# Shaping a nanobody against a TetR family regulator

A small, polar serine stands among the nonpolar side chains of a largely helical surface. That surface is the binding site on our target, a TetR family transcriptional regulator from Micrococcales, and the binder is a nanobody. Every structure and binding outcome here comes from computed models of the complex, not from measurement.

Target sequence: MTESPLPETETTGERRQSKEERRAAYLGAAARLFASHGYRGVSIEDLGAACGVSGPAVYRHFANKQAVLADLLLGVSRSLLDGGTLVASDGPAPDVVLQRLVAFQADFALSNADVIRVQDRDLGNLDDSSAGEVRRLQRDYIAVWTAQLQRLHPEESSDGARQRAQAVFGLLNSTPHSNTKEDAATQRSRLVAMAWAALSAPVR

Starting nanobody: QLQLVESGGGLVQAGGSMRLSCAASRNIEFYLMGWHRQAPGKQRELVAKILLDVTNYADSVKGRFTISRDNTKNTVYLQMNSLKVEDTAVYYCAAKFRYFPIEYWGQGTQVTVSS

The predicted pose of the binder on its target:
């Protein structure tokens, strides 16, 4: 996918959009089905049925089920790294940057609980090459946070900052397990407040 | 997950104006937001999109339509001016977390431009 702020033209874009829209639909259905039934419990035919198409139609976009999982998890990992990197380039003070990173991750986690569940359970179903790349992207994303944490807490070791960031990700990525009746704004506010408290806690 | 609800559609005479709204169930600051439309018998097409402050438009609507958003209200707007009969369609709001391949769609709102 070509990166530019909003590169779109009607003529070429119409054909590419239709293909990209279909791939996005398959990946959205895959996230829901994998989260609900587990990776091994979903077939390409199930994915096609969820999108109102046949298995052969899905195979035109993905060689196999592992490729679907790989595109989903690579896509989310790249998206978080790229977005987090942009957010972190925005402010001069580490507390401002970290608060924006919290908002960024919270908004992702609240909207994409299915993807988080798949990531937690099904990373092991990727081939070694794809799993390695996902783990690399995840490490690079965590590094964006730890760089800011070391600015916020200059006395904390790099290992300490990394572990703090990982704990905060666990907190923010708890959304697959959340069963709340709170309204969306209250849920978000609570999650953001708890994450910030964990990030700002004194070094011990 | 993210839910989108369009409103503001209806009947309008050619040359008129109309504003569509898309209310999101969660914060949309980091989302690529877009309006698409599907005319009778045609494929759905992108009309306008916005990411942060950067907008992009289909050639057929440039100069006539304006996409905007208000992050404090979790709402995206499509201001449609100088409407033509060819603009008759169901208009859909779409959201995509930056570079993330999964998209969220509203149910659509009908816009009918009478001659």
């Amino acid at each position: 996918m070509t990166e530019s702020p909003l590169p779109e033209t009607e003529t070429t874009g119409e054909r590419r959009q239709s293909k990209e829209e279909r791939r996005a639909a398959y990946l959205g259905a895959a996230a829901r089905l994998f989260a609900s039934h587990g990776y091994r419990g979903v077939s390409i035919e199930d994915l096609g049925a969820a999108c109102g198409v046949s298995g052969p139609a899905v195979y035109r976009h993905f060689a196999n089920k592992q490729a679907v999982l790989a595109d989903l998890l690579l896509g989310v990992s790249r998206s978080l790294l790229d977005g987090g990197t942009l957010v972190a380039s925005d402010g001069p003070a580490p507390d401002v940057v970290l608060q924006r990173l919290v908002a960024f991750q919270a908004d992702f986690a609240l909207s994409n609980a299915d993807v988080i569940r798949v990531q937690d359970r099904d990373l092991g179903n990727l081939d070694d090459s794809s799993a390695g790349e996902v783990r690399r992207l995840q490490r690079d994303y965590i590094a964006v946070w730890t760089a800011q944490l070391q600015r916020l807490h200059p006395e904390e070791s790099s290992d300490g900052a990394r572990q703090r960031a990982q704990a905060v990700f666990g907190l923010l990525n708890s959304t697959p397990h959340s069963n709340t009746k709170e309204d969306a704004a209250t849920q978000r506010s609570r999650l953001v407040a708890m994450a910030w408290a964990a990030l700002s806690a004194p070094v011990r | 997950q993210l839910q989108l609800v369009e409103s503001g559609g209806g009947l309008v005479q050619a040359g008129g104006s109309m504003r569509l709204s898309c209310a999101a169930s969660r914060n949309i600051e980091f989302y690529l937001m877009g309006w698409h439309r599907q005319a009778p018998g045609k494929q759905r097409e992108l009309v306008a999109k916005i990411l942060l402050d950067v907008t992009n438009y289909a050639d057929s609507v440039k100069g006539r339509f304006t996409i905007s958003r208000d992050n404090t209200k979790n709402t995206v707007y499509l201001q449609m001016n100088s409407l033509k009969v060819e603009d008759t369609a169901v208009y859909y709001c779409a959201a995509k977390f930056r570079y993330f391949p999964i998209e969220y769609w509203g149910q659509g709102t009908q816009v009918t431009v009478s001659s």

Numbering is sequential along each chain, with no antibody scheme. The serine is target S79, and the nanobody's CDR3 loop lies across it and the neighbouring V76, F104 and F108. CDR1 reaches target R100, L110 and S111. Each round alters the parent sequence, meaning the best design so far, and is judged against it.

## The CDR loops around target F104 and F108

Round 1 makes R98Q in CDR3, where the arginine's backbone hydrogen bonds to target S79. The change is predicted to strengthen binding and enters the parent sequence. Q98 rests against target G83 and F104, and the backbone bond to S79 passes to binder F97, although binder R26 loses its bond to target Q187. The shorter, neutral side chain probably fits this space more easily.

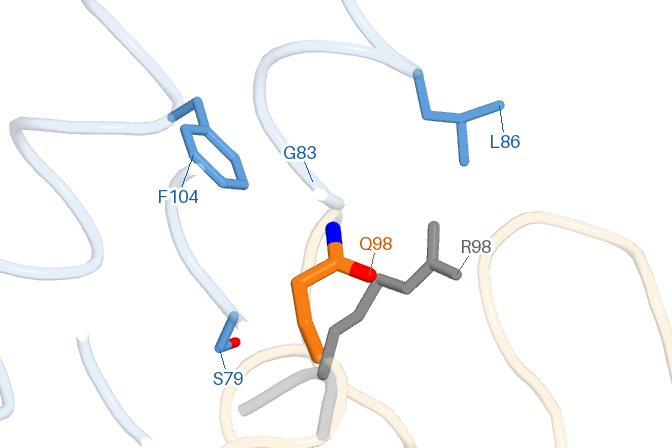
R98Q beside target S79, G83 and F104, with the old side chain in gray, the new one in orange and target residues in blue. These views use one predicted model apiece and draw its polar contacts as dashes; only those that persist from model to model count as bonds in the text.

Round 2 combines N27R in CDR1 with F97M and I102V in CDR3. N27 touches target R188, F97 lies against target F104, D107 and F108, and I102 meets target L27, G28 and L72. The calculation strongly disfavors the set, and the parent stays. No reliable binding arrangement emerges. Repulsion from target R188 or reduced nonpolar contact could each contribute.

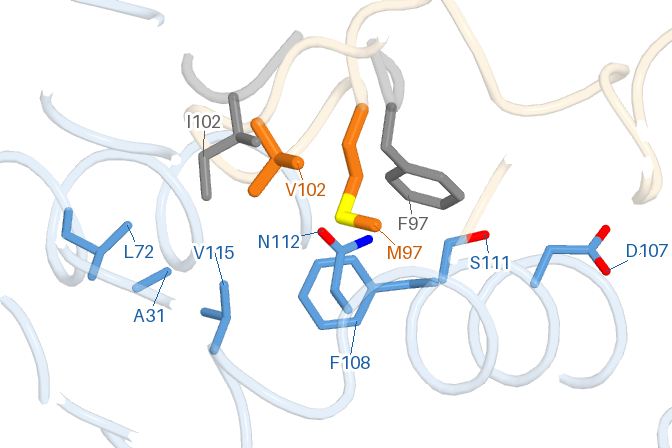
I102V and F97M overlaid on the parent pose, near target A31, L72, D107 and F108.

Round 3 tries F30L in CDR1, whose ring sits against target V87, A103 and F104. The modelled interaction gets much weaker, so F30 is kept. The variant cannot be placed with confidence; leucine may be too small to cover this nonpolar patch.

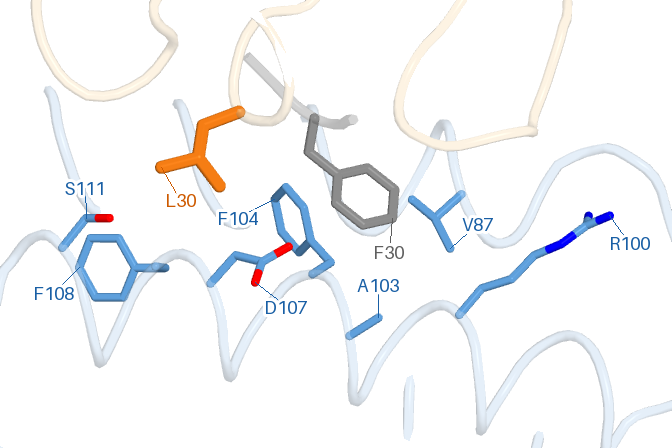
F30L near target V87, A103 and F104.

Round 4 makes F100M in CDR3, replacing a ring that contacts target L72, G75, V76 and V115. The calculation favors it, and M100 is carried forward. Methionine lies against target V76, S79 and F108. The backbones of binder Y99 and M100 now bond to S79 in place of F97, and binder R26 regains target Q187. A flexible side chain may let the loop settle around the serine.

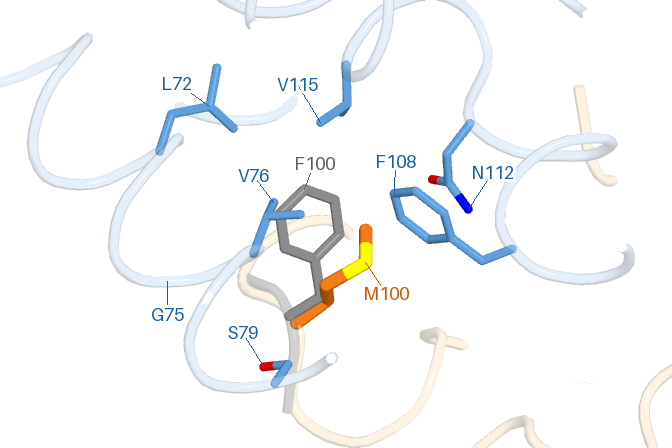
F100M among target L72, V76, S79, F108 and V115.

## The CDR1 and CDR2 flanks

Round 5 brings together R26S, Y99N and P101Q. In CDR1, R26 hydrogen bonds to target Q187 and the L110 backbone. In CDR3, Y99 bonds through its backbone to target S79, and P101 touches target L27, G75 and V76. Predicted binding falls sharply, and all three are discarded. The model finds no dependable pose. Losing the arginine's reach or the proline's rigidity might be responsible, but the effects cannot be separated.

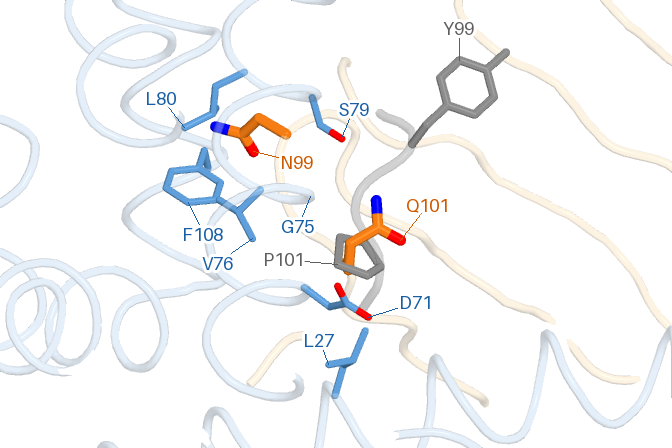
P101Q and Y99N overlaid on the parent pose, near target L27, G75, V76 and S79.

Round 6 joins Y31F, L52G and M100F. Y31 in CDR1 hydrogen bonds to target S111, L52 in CDR2 grazes target L86, and M100 contacts target V76, S79 and F108. The combination is heavily disfavored by the calculation, leaving the parent unchanged. Its placement is uncertain. It removes the hydroxyl at position 31 and reverses round 4, and the glycine may matter too.

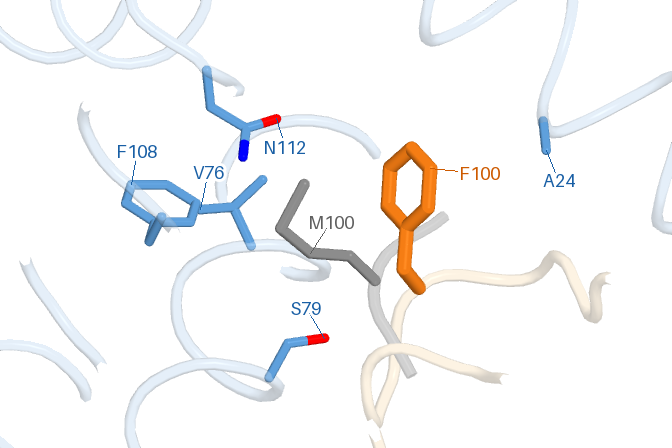
M100F near target V76, S79 and F108.

Round 7 tests V54S, at a CDR2 position with no lasting target contact. It is predicted to weaken binding and is dropped. Serine makes no steady contact either, but the pose shifts and binder R26 loses its hydrogen bonds to target L110 and Q187. The effect appears indirect.

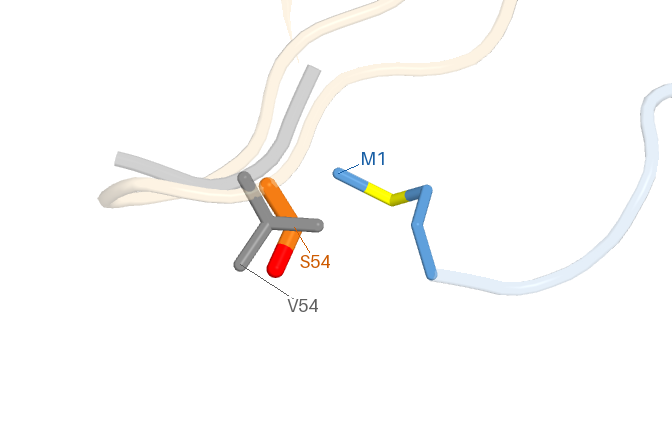
V54S shown with target M1.

## The central helices and their rim

Round 8 makes F97Y in CDR3, where the ring nestles among target L80, F104, D107 and F108. The modelled interaction becomes far weaker, and F97 remains. There is no trustworthy pose to inspect, but the added hydroxyl may be costly to bury in this mostly nonpolar pocket.

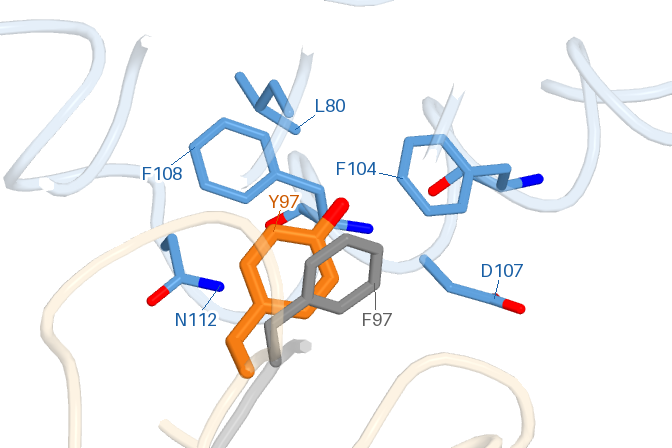
F97Y overlaid on the parent pose, among target L80, F104, D107 and F108.

In round 9, Q98N alters the glutamine lying against target G83 and F104. The calculation strongly disfavors it, so Q98 stays. The complex is left poorly defined. Asparagine has the same amide on a chain one carbon shorter; together with round 1, this suggests that glutamine's intermediate length matters.

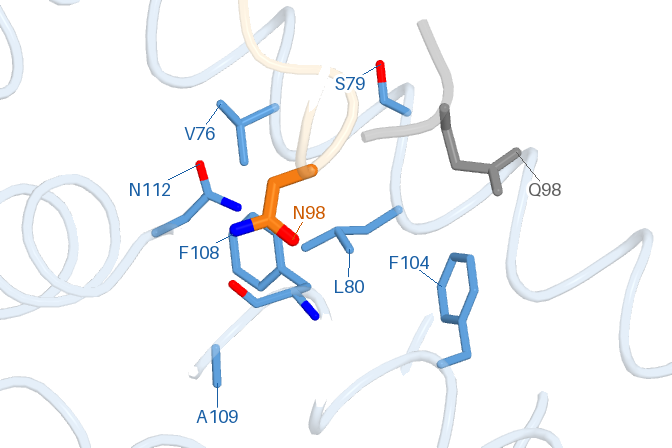
Q98N overlaid on the parent pose, near target S79, L80 and F104.

Round 10 tests L52G alone, at the CDR2 leucine that brushes target L86. It is predicted to weaken binding greatly and is not kept. No convincing pose results, and so slight a contact does not explain the loss. Glycine may loosen the loop in this particular sequence.

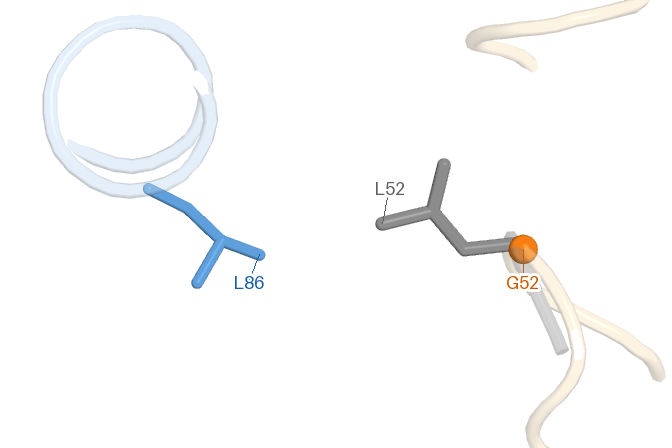
L52G overlaid on the parent pose, beside target L86.

Round 11 makes I102G in CDR3, where isoleucine touches target G28 and L72. Computed binding drops steeply, and I102 is retained. The variant has no well-defined position on the target. Removing the side chain probably leaves a nonpolar patch uncovered and makes the loop more mobile.

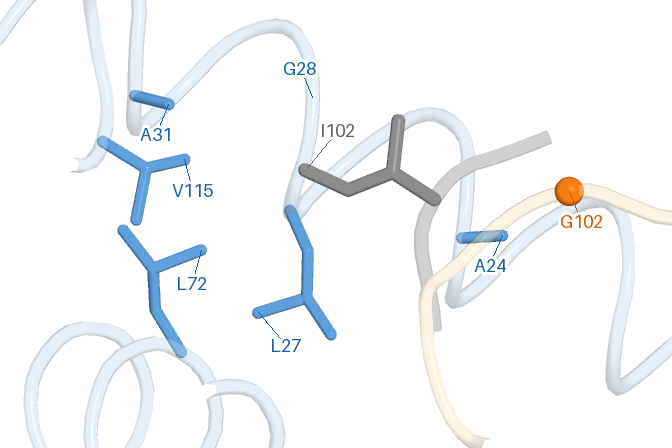
I102G near target L27, G28, A31 and L72.

Round 12 tries M100L, at the methionine contacting target V76, S79 and F108. The change is strongly disfavored by the calculation and set aside. Leucine touches the same residues but lacks the backbone bond to S79. Hydrogen bonds from binder R26 to target L110 and from binder Y104 to target N112 also disappear. Unbranched methionine may allow a backbone position that neither leucine nor phenylalanine does.

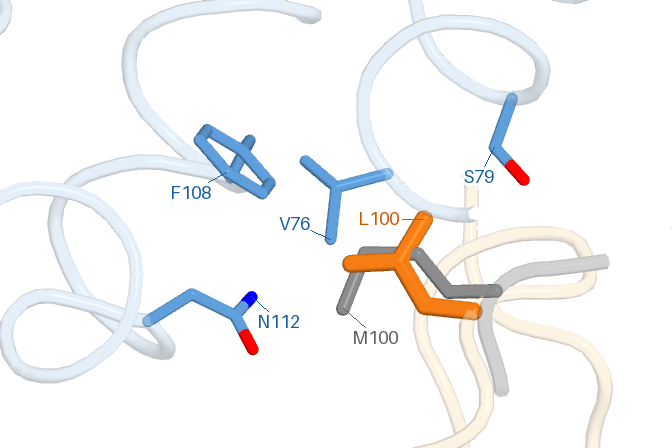
M100L beside target V76, S79, F108 and N112.

## The polar edges

Round 13 changes CDR1 with R26K, N27S and Y31F. R26 bonds to target L110 and Q187, N27 touches target R188, and Y31 bonds to target S111. The modelled interaction gets much weaker, and the parent stands. No reliable complex is obtained. Though each swap is conservative, together they may dismantle the loop's hydrogen bonding; keeping the positive charge is not enough here.

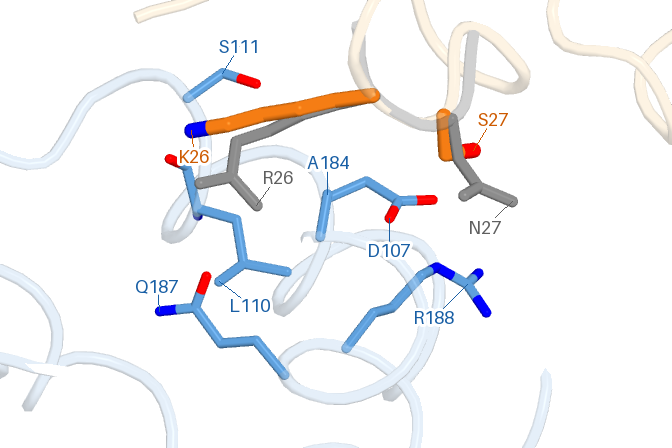
R26K and N27S overlaid on the parent pose, near target L110, Q187 and R188.

Round 14 makes E103R in CDR3, where glutamate only skims target A24. A large loss of binding is predicted, so E103 stays. The pose is unresolved, and the old contact offers little explanation. Reversing the charge might disturb the loop or its electrostatic fit.

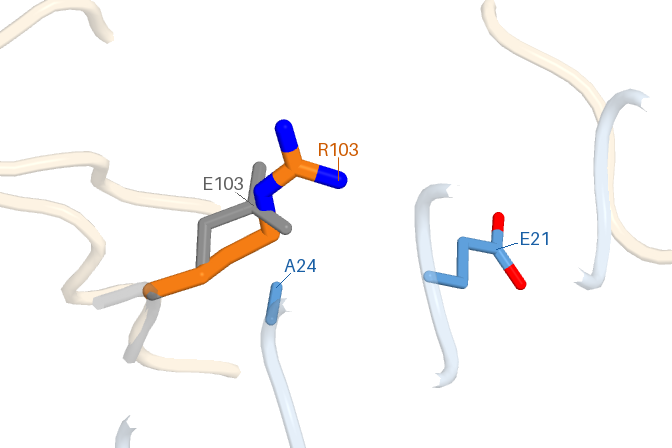
E103R overlaid on the parent pose, near target E21 and A24.

## Target S79 and the neighbouring pocket

Round 15 combines L32E in CDR1, L52G in CDR2 and Y99R in CDR3. L32 has no persistent target contact, L52 lightly touches target L86, and the Y99 backbone bonds to target S79. The set is predicted to strengthen binding, and all three enter the parent sequence. R99 keeps the backbone bond, E32 and G52 make no steady contact, and binder M100 stops packing against S79 while still bonding to it. These contacts do not explain the gain. Since L52G alone is strongly disfavored, its effect seems to depend on the accompanying changes.

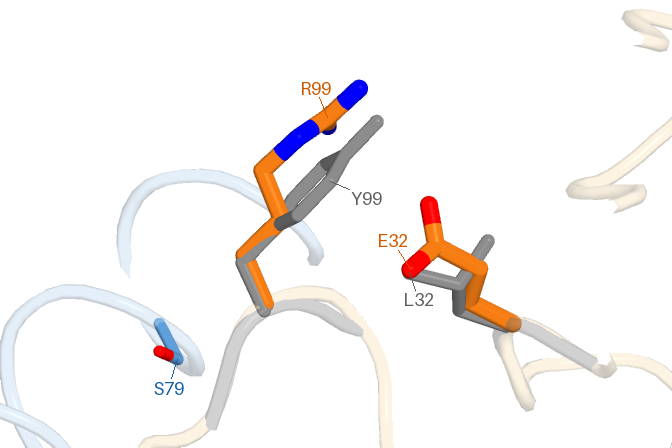
Y99R and L32E shown with target S79.

Round 16 applies V54S, R99Y and M100F. V54 has no steady partner, R99 and M100 bond through their backbones to target S79, and M100 touches target V76, F108 and N112. The calculation disfavors the trio, and the parent is kept. Y99 adds contact with target D82 and G83, and F100 with G75 and V115, but position 100 loses its bond to S79. Binder Q98 also leaves target G83. The result agrees with rounds 4 and 7, though no single change can be blamed.

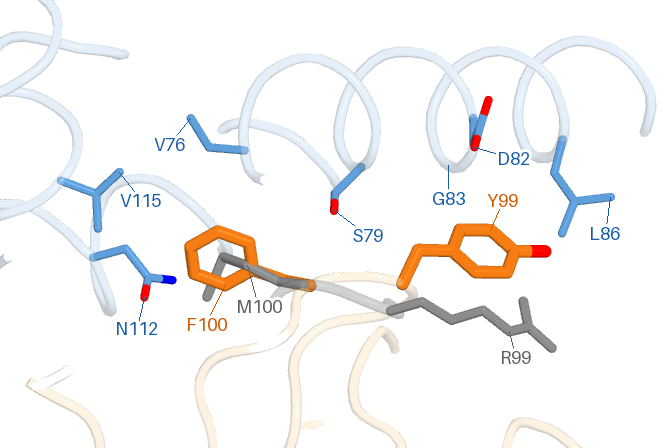
M100F and R99Y near target V76, S79, D82, G83 and V115.

Round 17 makes F97W in the pocket formed by target L80, F104, D107 and F108. Predicted binding is essentially unchanged, and the parent keeps F97. Tryptophan holds target F104, D107 and F108 and gains a backbone bond to S79, while binder L2 gains one to target S111. However, binder Q98 loses its packing and R99 its bond to S79, so gains and losses plausibly cancel.

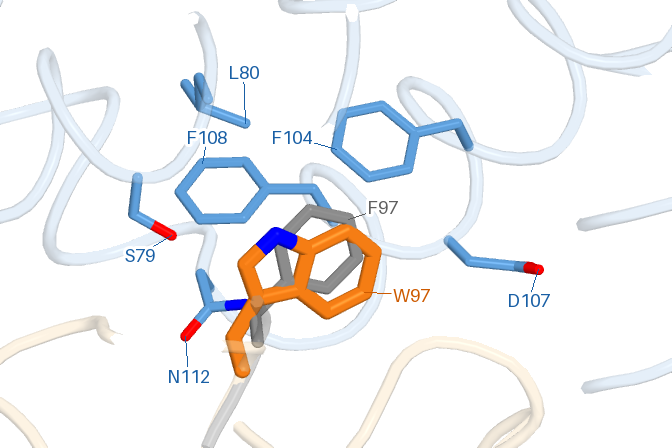
F97W among target S79, L80, F104, D107 and F108.

Round 18 tries F97V, replacing the ring that contacts target L80, F104, D107 and F108. The modelled interaction weakens greatly, and the change is dropped. No credible pose is found. Valine is probably too short to fill a space that accepts phenylalanine or tryptophan.

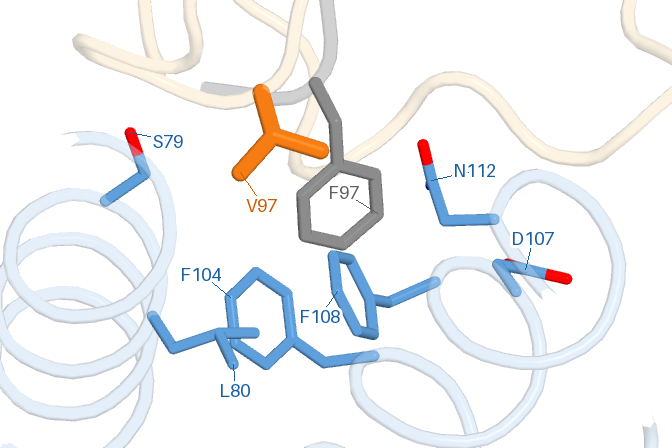
F97V overlaid on the parent pose, near target L80, F104 and F108.

## The interface as a whole

The best design is the parent sequence from round 15, carrying L32E, L52G, R98Q, Y99R and F100M. The calculation favors it by a wide margin over the start, and its interface is predicted with confidence.

Final nanobody: QLQLVESGGGLVQAGGSMRLSCAASRNIEFYEMGWHRQAPGKQRELVAKILGDVTNYADSVKGRFTISRDNTKNTVYLQMNSLKVEDTAVYYCAAKFQRMPIEYWGQGTQVTVSS

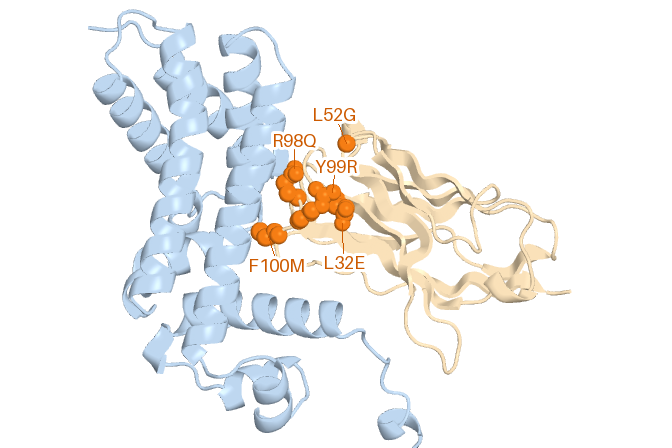
The whole final complex, with the target in pale blue, the binder in pale orange and side chains that differ from the start as orange spheres.

The predictions favor a CDR3 that offers backbone hydrogen bonds to target S79 while covering the nonpolar surface around it. On the binder, that means phenylalanine or tryptophan at 97 against target F104 and F108, glutamine at 98 beside target G83, flexible methionine at 100 over target V76, and a nonpolar side chain such as isoleucine at 102. In CDR1 they favor the ring of F30. Binder R26, Y31 and P101 also look worth keeping, although they are changed only in combinations.

The calculations argue against tyrosine or valine at 97, asparagine at 98, leucine at 30 or 100, and glycine at 102. They also disfavor serine at 54 and arginine at 103, despite little direct contact at either position. E32, G52 and R99 are favored as a group and are best carried together.